Student: The target is coenzyme PQQ synthesis protein D (PqqD) from Cytophagales.

Target sequence: MDFTATTRIKLTGSQSSSVLGNETIVLNYEVGNYYELNEIGSFIWSLIQTNGEMTVGDIETKLLDEFDVEQEVCREELTEFLNHLLNEKLIETVE

Starting minibinder: MRKYYLKNKGGEEGFALIWYEPDEEPVKEFFDIVLEVVKTSKSSKEKADAIKDFILFVRLLNQ

Computed backbone of the complex, before any changes:
Amino acid sequence: MDFTATTRIKLTGSQSSSVLGNETIVLNYEVGNYYELNEIGSFIWSLIQTNGEMTVGDIETKLLDEFDVEQEVCREELTEFLNHLLNEKLIETVE
Amino acid sequence: MRKYYLKNKGGEEGFALIWYEPDEEPVKEFFDIVLEVVKTSKSSKEKADAIKDFILFVRLLNQ
């Protein structure tokens, strides 16, 4: 899926997560899988979890503020990551 | 147990998500117990502790 800066994202209701060190462990009840998110994935996950929902543009802004990364690279990596979360039914878009 | 690694397009460690299927017998049994806890518990601490116990168990098995 191609996201725009105004696309809104929230976590699905069929999962639970816990922080272990600088990583996040996610369990998906609907699919029956579990996942490990590294430090950067964990940062994104916690942003959405804390705020309830966020736009892709706001997530990108937080990443650029927190990490030393070029904007173009950040958007590419964020888009790929969010698509993986979407495919695993860990996030969903809000109209 | 199957593991899938997601890498950024530049080949460096990026926004990584490691996906697992809990299909080995002791892992699946423990996973099912943890799923019941996280689905029914009203305590955020209890749910978080159950998830942590599960992944530490999995990591011990893989040593």

Tutor: Every structure and change in binding discussed here is a prediction, not a measurement.

Student: What does the binder swap Val27Ile do to binding?

Tutor: Nothing, by prediction. Either side chain at this spot in the first helix only grazes the target's Tyr34, so the extra carbon finds little to do. The starting design remains the current lead.

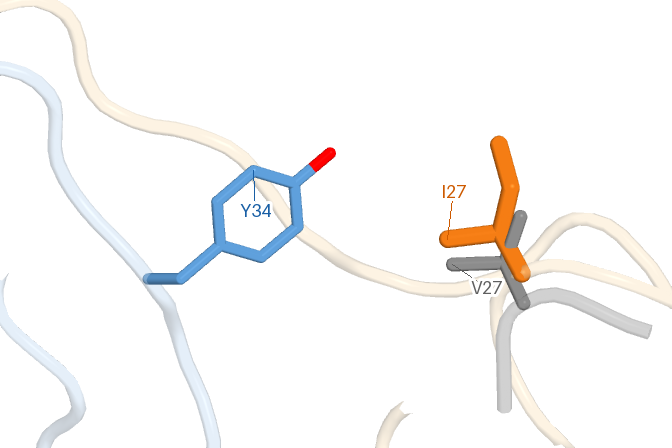
Val27Ile beside the target's Tyr34, with the old side chain gray, the new one orange and the target blue. The close-ups each come from a single predicted structure, whose polar contacts are dashed; only those that persist from model to model count as bonds in the text.

Student: Can I order Phe31Tyr/Leu35Ala without worrying about losing binding?

Tutor: Yes, predicted binding improves greatly, and this variant becomes the current lead. In the binder's first helix, Tyr31 keeps phenylalanine's packing against the target's Leu27, Gly32, Asn33 and Tyr34, and adds hydrogen bonds to the target backbone at Asn28 and Asn33. The small Ala35 largely gives up leucine's contact with the target's Leu27 and Tyr29. Because the swaps arrive together, neither can take the credit alone.

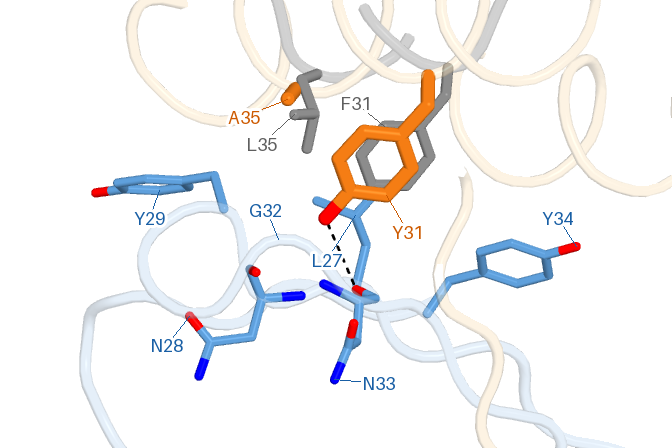
Phe31Tyr/Leu35Ala with the target's Leu27, Asn28, Tyr29, Gly32, Asn33 and Tyr34.

Student: Any binding benefit from Lys47Leu?

Tutor: None. It's a large predicted liability, so the lysine stays. In the binder's second helix, Lys47 only brushes the target's Ser16, and leucine makes no lasting contact. Elsewhere, the binder's Tyr4 and Lys52 lose touch with the target's Glu80 and Leu20, respectively. The local contacts don't explain so large a drop.

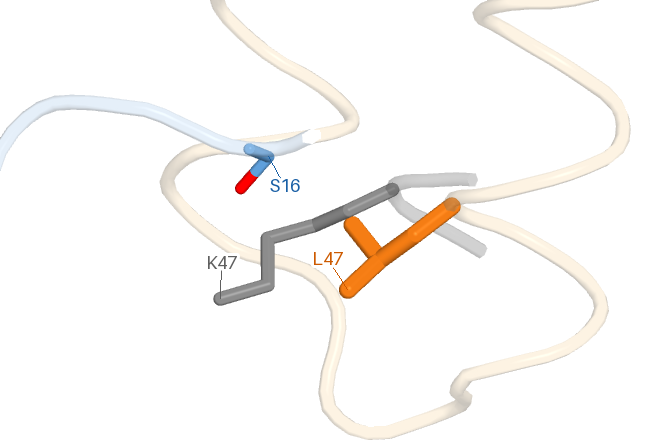
Lys47Leu near the target's Ser16.

Student: In what direction, if any, would Phe15Arg move binding?

Tutor: Upward, in the prediction, making this the current lead. That is surprising, because Phe15, on the binder's second strand, lies against the target's hydrophobic Ile40, Ile44, Leu63 and Phe81, whereas Arg15 makes just a backbone hydrogen bond to the target's Asn38. Other contacts shift too: the binder's Met1 reaches the target's Phe67 and Asp68, and its Arg2 forms a salt bridge with the target's Glu39. The gain may come from this resettling more than from arginine itself.

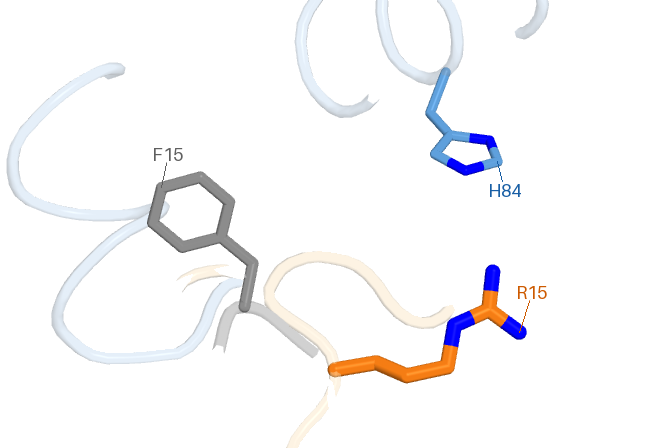
Phe15Arg with the target's His84, the old binder laid onto the new pose.

Student: Does Tyr31Lys/Ala48Glu strengthen or weaken the complex?

Tutor: It is predicted to weaken it severely, so neither swap is kept. The variant can't be placed reliably on the target, leaving only the old contacts to reason from. Lysine would remove the ring that fits against the target's Leu27 and Tyr34. Ala48, in the binder's second helix, sits against the target's Ser18 and makes a backbone hydrogen bond to it, so glutamate might crowd that spot. Either swap or both could be responsible.

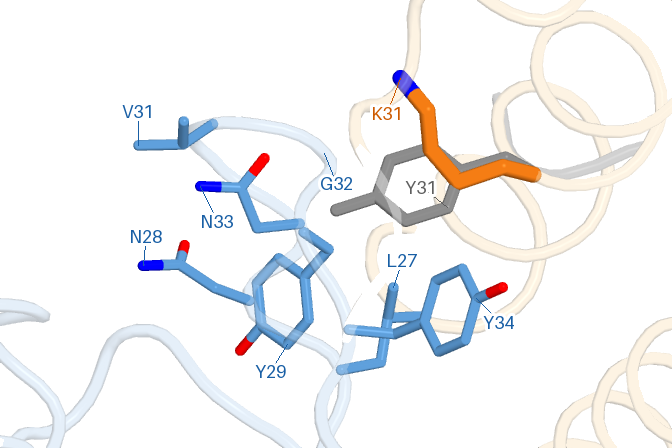
Tyr31Lys among target residues including Leu27, Asn28, Asn33 and Tyr34.

Student: I'm deciding whether to order Tyr5Gln/Tyr31Asn. Does it bind better or worse than the current lead?

Tutor: Far worse, by prediction, and the lead stands. Again no dependable bound structure emerges. Tyr5, on the binder's first strand, normally hydrogen-bonds to the target's Glu39 and rests on its Ile40. Amide side chains can form hydrogen bonds but lack a ring's broad packing surface, which might matter at either swapped position.

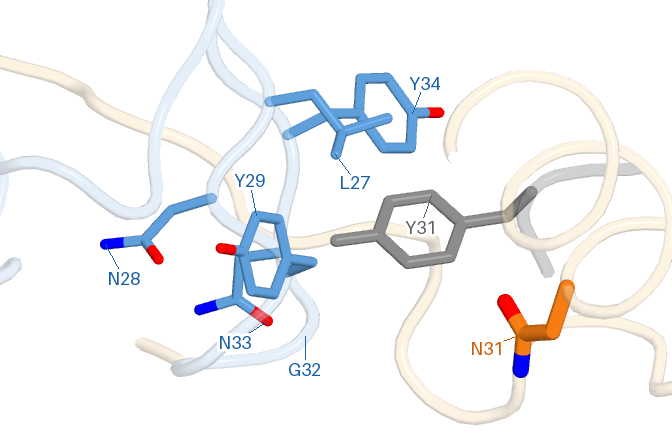
Tyr31Asn with target residues including Leu27, Asn33 and Tyr34, the variant laid onto the earlier design's pose.

Student: Describe the predicted binding consequence of Tyr5Gln/Lys39Leu.

Tutor: Decline. The current lead is unchanged. The binder's Gln5 loses the hydrogen bond to the target's Glu39 and scarcely reaches its Ile40. In the first helix, the binder's Leu39 leans on the target's Tyr29, as lysine does. That points toward the missing tyrosine as the cost, though losing lysine's charge could also contribute.

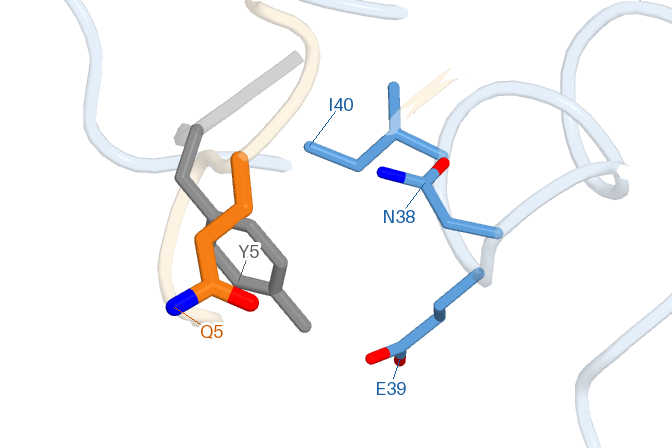
Tyr5Gln beside the target's Asn38, Glu39 and Ile40.

Student: Can I order Lys7Leu/Tyr31Phe without risking binding?

Tutor: Yes, binding is expected to hold steady, though neither swap is carried forward. On the binder's first strand, Leu7 gives up a salt bridge with the target's Glu80, stays against its Glu77 and picks up its Phe81. The binder's Phe31 keeps the ring packing without the hydrogen bonds to the target backbone. Those bonds seem dispensable, unless the leucine compensates.

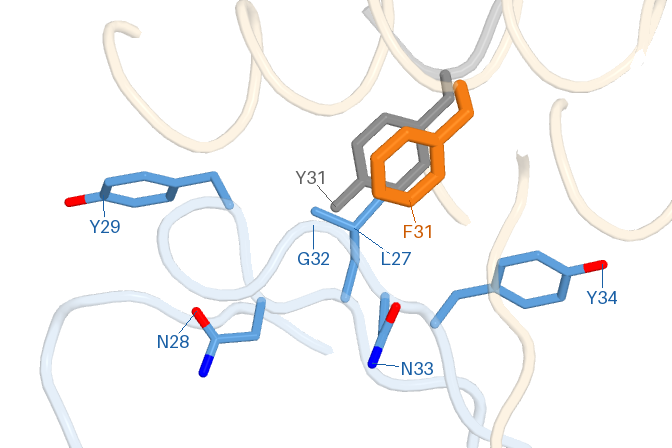
Tyr31Phe with the target's Leu27, Asn28, Tyr29, Gly32, Asn33 and Tyr34.

Student: Is there any benefit from Lys7His?

Tutor: No predicted benefit and no harm, so the lead keeps lysine. Histidine still touches the target's Glu80 but forms no salt bridge, suggesting that this charge pair contributes little.

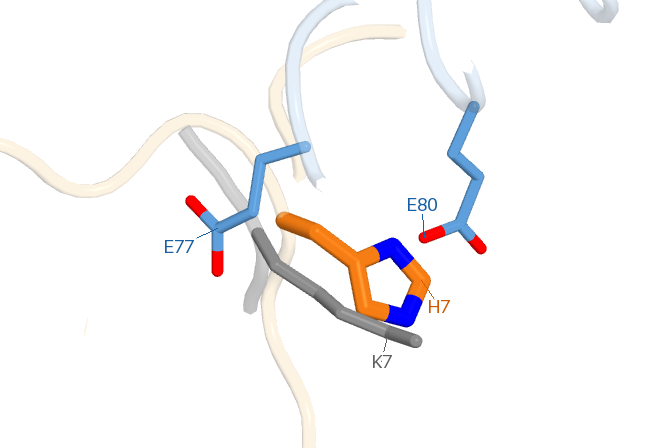
Lys7His beside the target's Glu77 and Glu80.

Student: Which way, if at all, would Trp19Val move binding?

Tutor: Upward, as modelled, and this variant becomes the current lead. On the binder's second strand, tryptophan lies against the target's Tyr35, while valine contacts its Asn33 and Glu88 as well. The binder's Arg2 switches its salt bridge from the target's Glu39 to Glu88, and the binder's Tyr4 hydrogen-bonds to that same glutamate and meets the target's His84. The binder's Met1, meanwhile, lets go. Valine suits strands, and its smaller size may let this side of the binder settle closer.

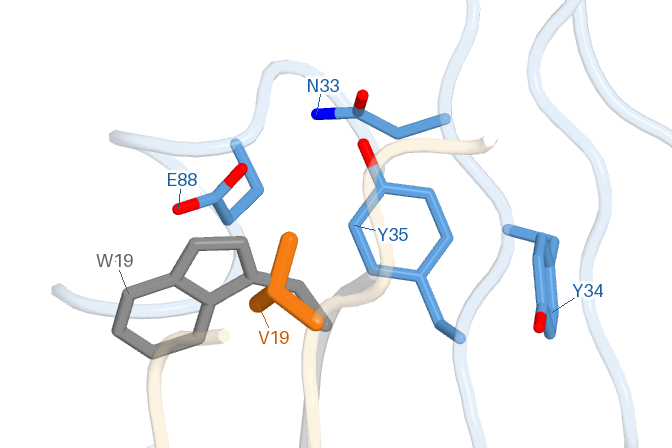
Trp19Val with the target's Asn33, Tyr34, Tyr35 and Glu88.

Student: Does Asn8Asp strengthen or weaken the complex?

Tutor: Neither, by prediction, and it isn't kept. This first-strand position has no persistent target contact with either residue, so the added negative charge apparently has little to attract or repel.

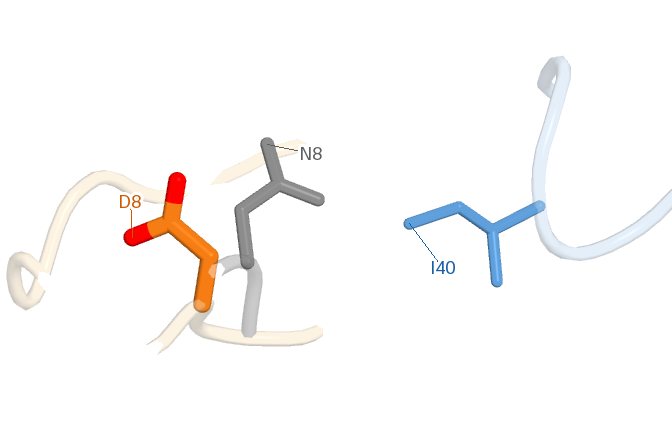
Asn8Asp shown with the target's Ile40.

Student: I'm considering Lys7Phe/Tyr31Phe. Is it better or worse than the current lead?

Tutor: Predicted binding is about the same, so the lead stays. The binder's Phe7 retains lysine's contacts with the target's Glu77 and adds packing against its Ile40, Leu63, Phe67, Val69 and Cys74. The binder's Phe31 again keeps the ring contacts and loses the hydrogen bonds. The effects may cancel or both be small; more contacts need not mean a better design.

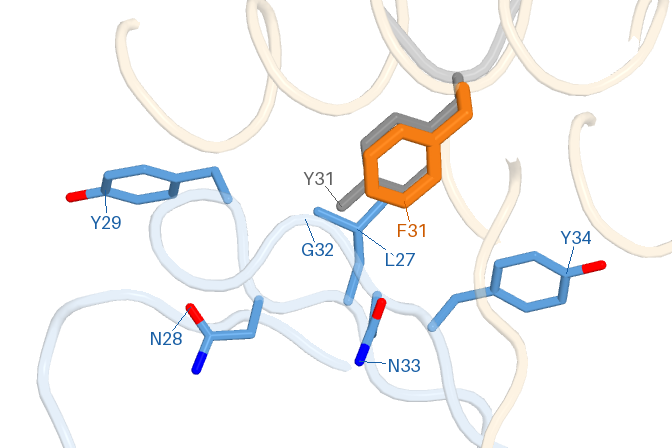
Tyr31Phe among target residues including Leu27, Asn28, Asn33 and Tyr34.

Student: Give me a verdict on predicted binding after Arg15Val.

Tutor: Unchanged. The lead keeps arginine. Valine touches the target's Ile40 and Phe81, and although this position loses its backbone hydrogen bond to the target's Asn38, the binder's neighboring Gly14 and Ala16 gain such bonds. Since such different side chains do equally well, the earlier gain here may owe more to removing phenylalanine than to adding a charge.

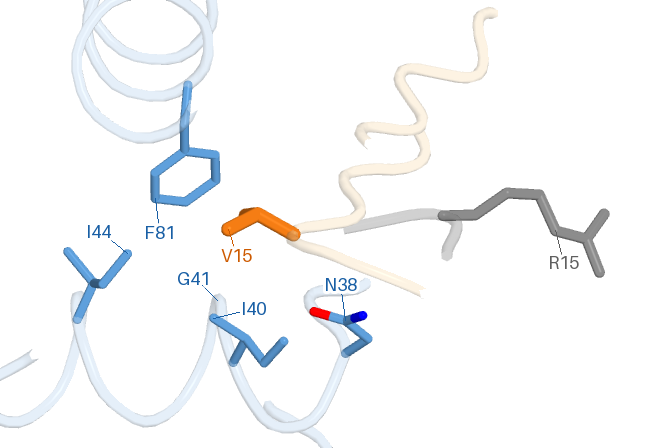
Arg15Val with the target's Asn38, Ile40, Gly41, Ile44 and Phe81, the old binder laid onto the new pose.

Student: Could I order Leu17Val without losing binding?

Tutor: Yes, computed binding holds level, and the lead stays as it is. Both side chains reach from the second strand to the target's Tyr35, Leu37 and His84, and valine trades the target's Leu85 for its Phe81. This largely hydrophobic patch seems to accept either aliphatic shape.

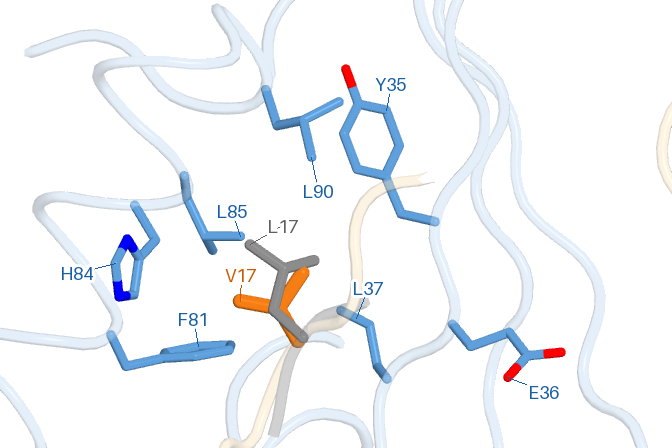
Leu17Val among target residues including Tyr35, Leu37, Phe81, His84 and Leu85.

Student: Any binding benefit from Ala16Tyr?

Tutor: Neither benefit nor harm is predicted, so alanine stays. Tyrosine keeps the backbone pairing with the target's Asn38 and the contact with its Phe81, and also reaches its His84. This second-strand position may contribute mostly through its backbone, which either residue supplies.

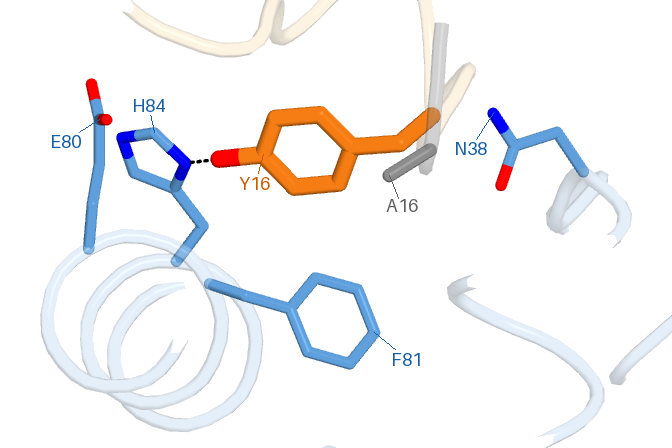
Ala16Tyr with the target's Asn38, Glu80, Phe81 and His84.

Student: In what direction, if any, would Tyr31Thr move binding?

Tutor: Sharply downward, in the prediction, so tyrosine stays. No trustworthy bound arrangement emerges, and here the loss traces to position 31 alone. Threonine has a hydroxyl but is probably too short to replace the ring against the target's Leu27, Gly32, Asn33 and Tyr34, and it suits helices less well. With phenylalanine tolerated, and the lysine and asparagine variants faring badly, the ring looks like the essential feature.

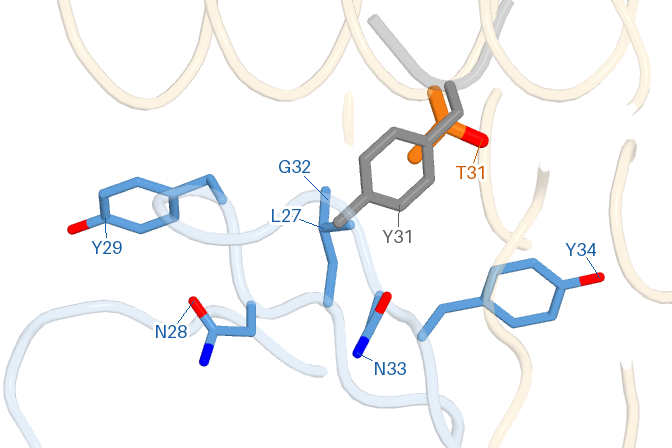
Tyr31Thr with the target's Leu27, Asn28, Tyr29, Gly32, Asn33 and Tyr34.

Student: Which design comes out best overall?

Tutor: The one carrying Phe15Arg/Trp19Val/Phe31Tyr/Leu35Ala. It is predicted to bind far better than the start, and its interface is modelled with confidence.

Its sequence is: MRKYYLKNKGGEEGRALIVYEPDEEPVKEFYDIVAEVVKTSKSSKEKADAIKDFILFVRLLNQ

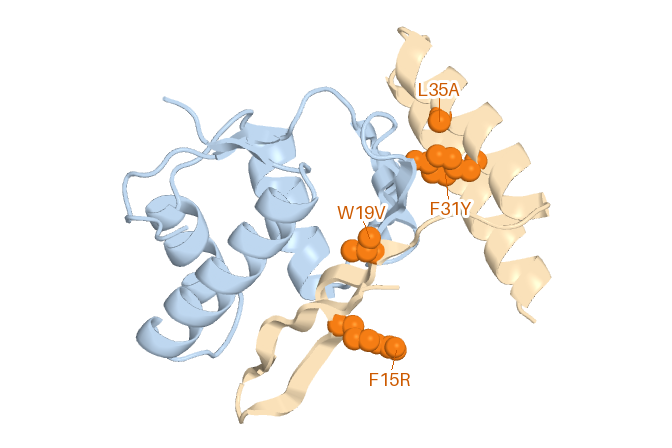
The whole final complex, with the target pale blue, the binder pale orange and the side chains that differ from the start as orange spheres.

Student: So what does this target want from a binder?

Tutor: The predictions favor a strand that pairs with the target's backbone, joining binder positions 16, 18 and 20 to the target's Asn38, Glu36 and Tyr34. Along that strand, they prefer valine to tryptophan at 19, accept leucine or valine at 17, and favor arginine over phenylalanine at 15, where valine does about as well as arginine.

They also favor an aromatic ring at binder position 31, against the target's Leu27 and Tyr34. In the modelled second helix, the binder's Ile51, Phe54 and Ile55 supply hydrophobic packing and its Arg59 pairs with the target's Glu23 and Glu36, though no variant tests these. Binder positions 7, 8, 16 and 27 tolerate the swaps tried. The predictions argue against losing the ring at 31, putting leucine in place of the binder's Lys47 and, less certainly, giving up its Tyr5.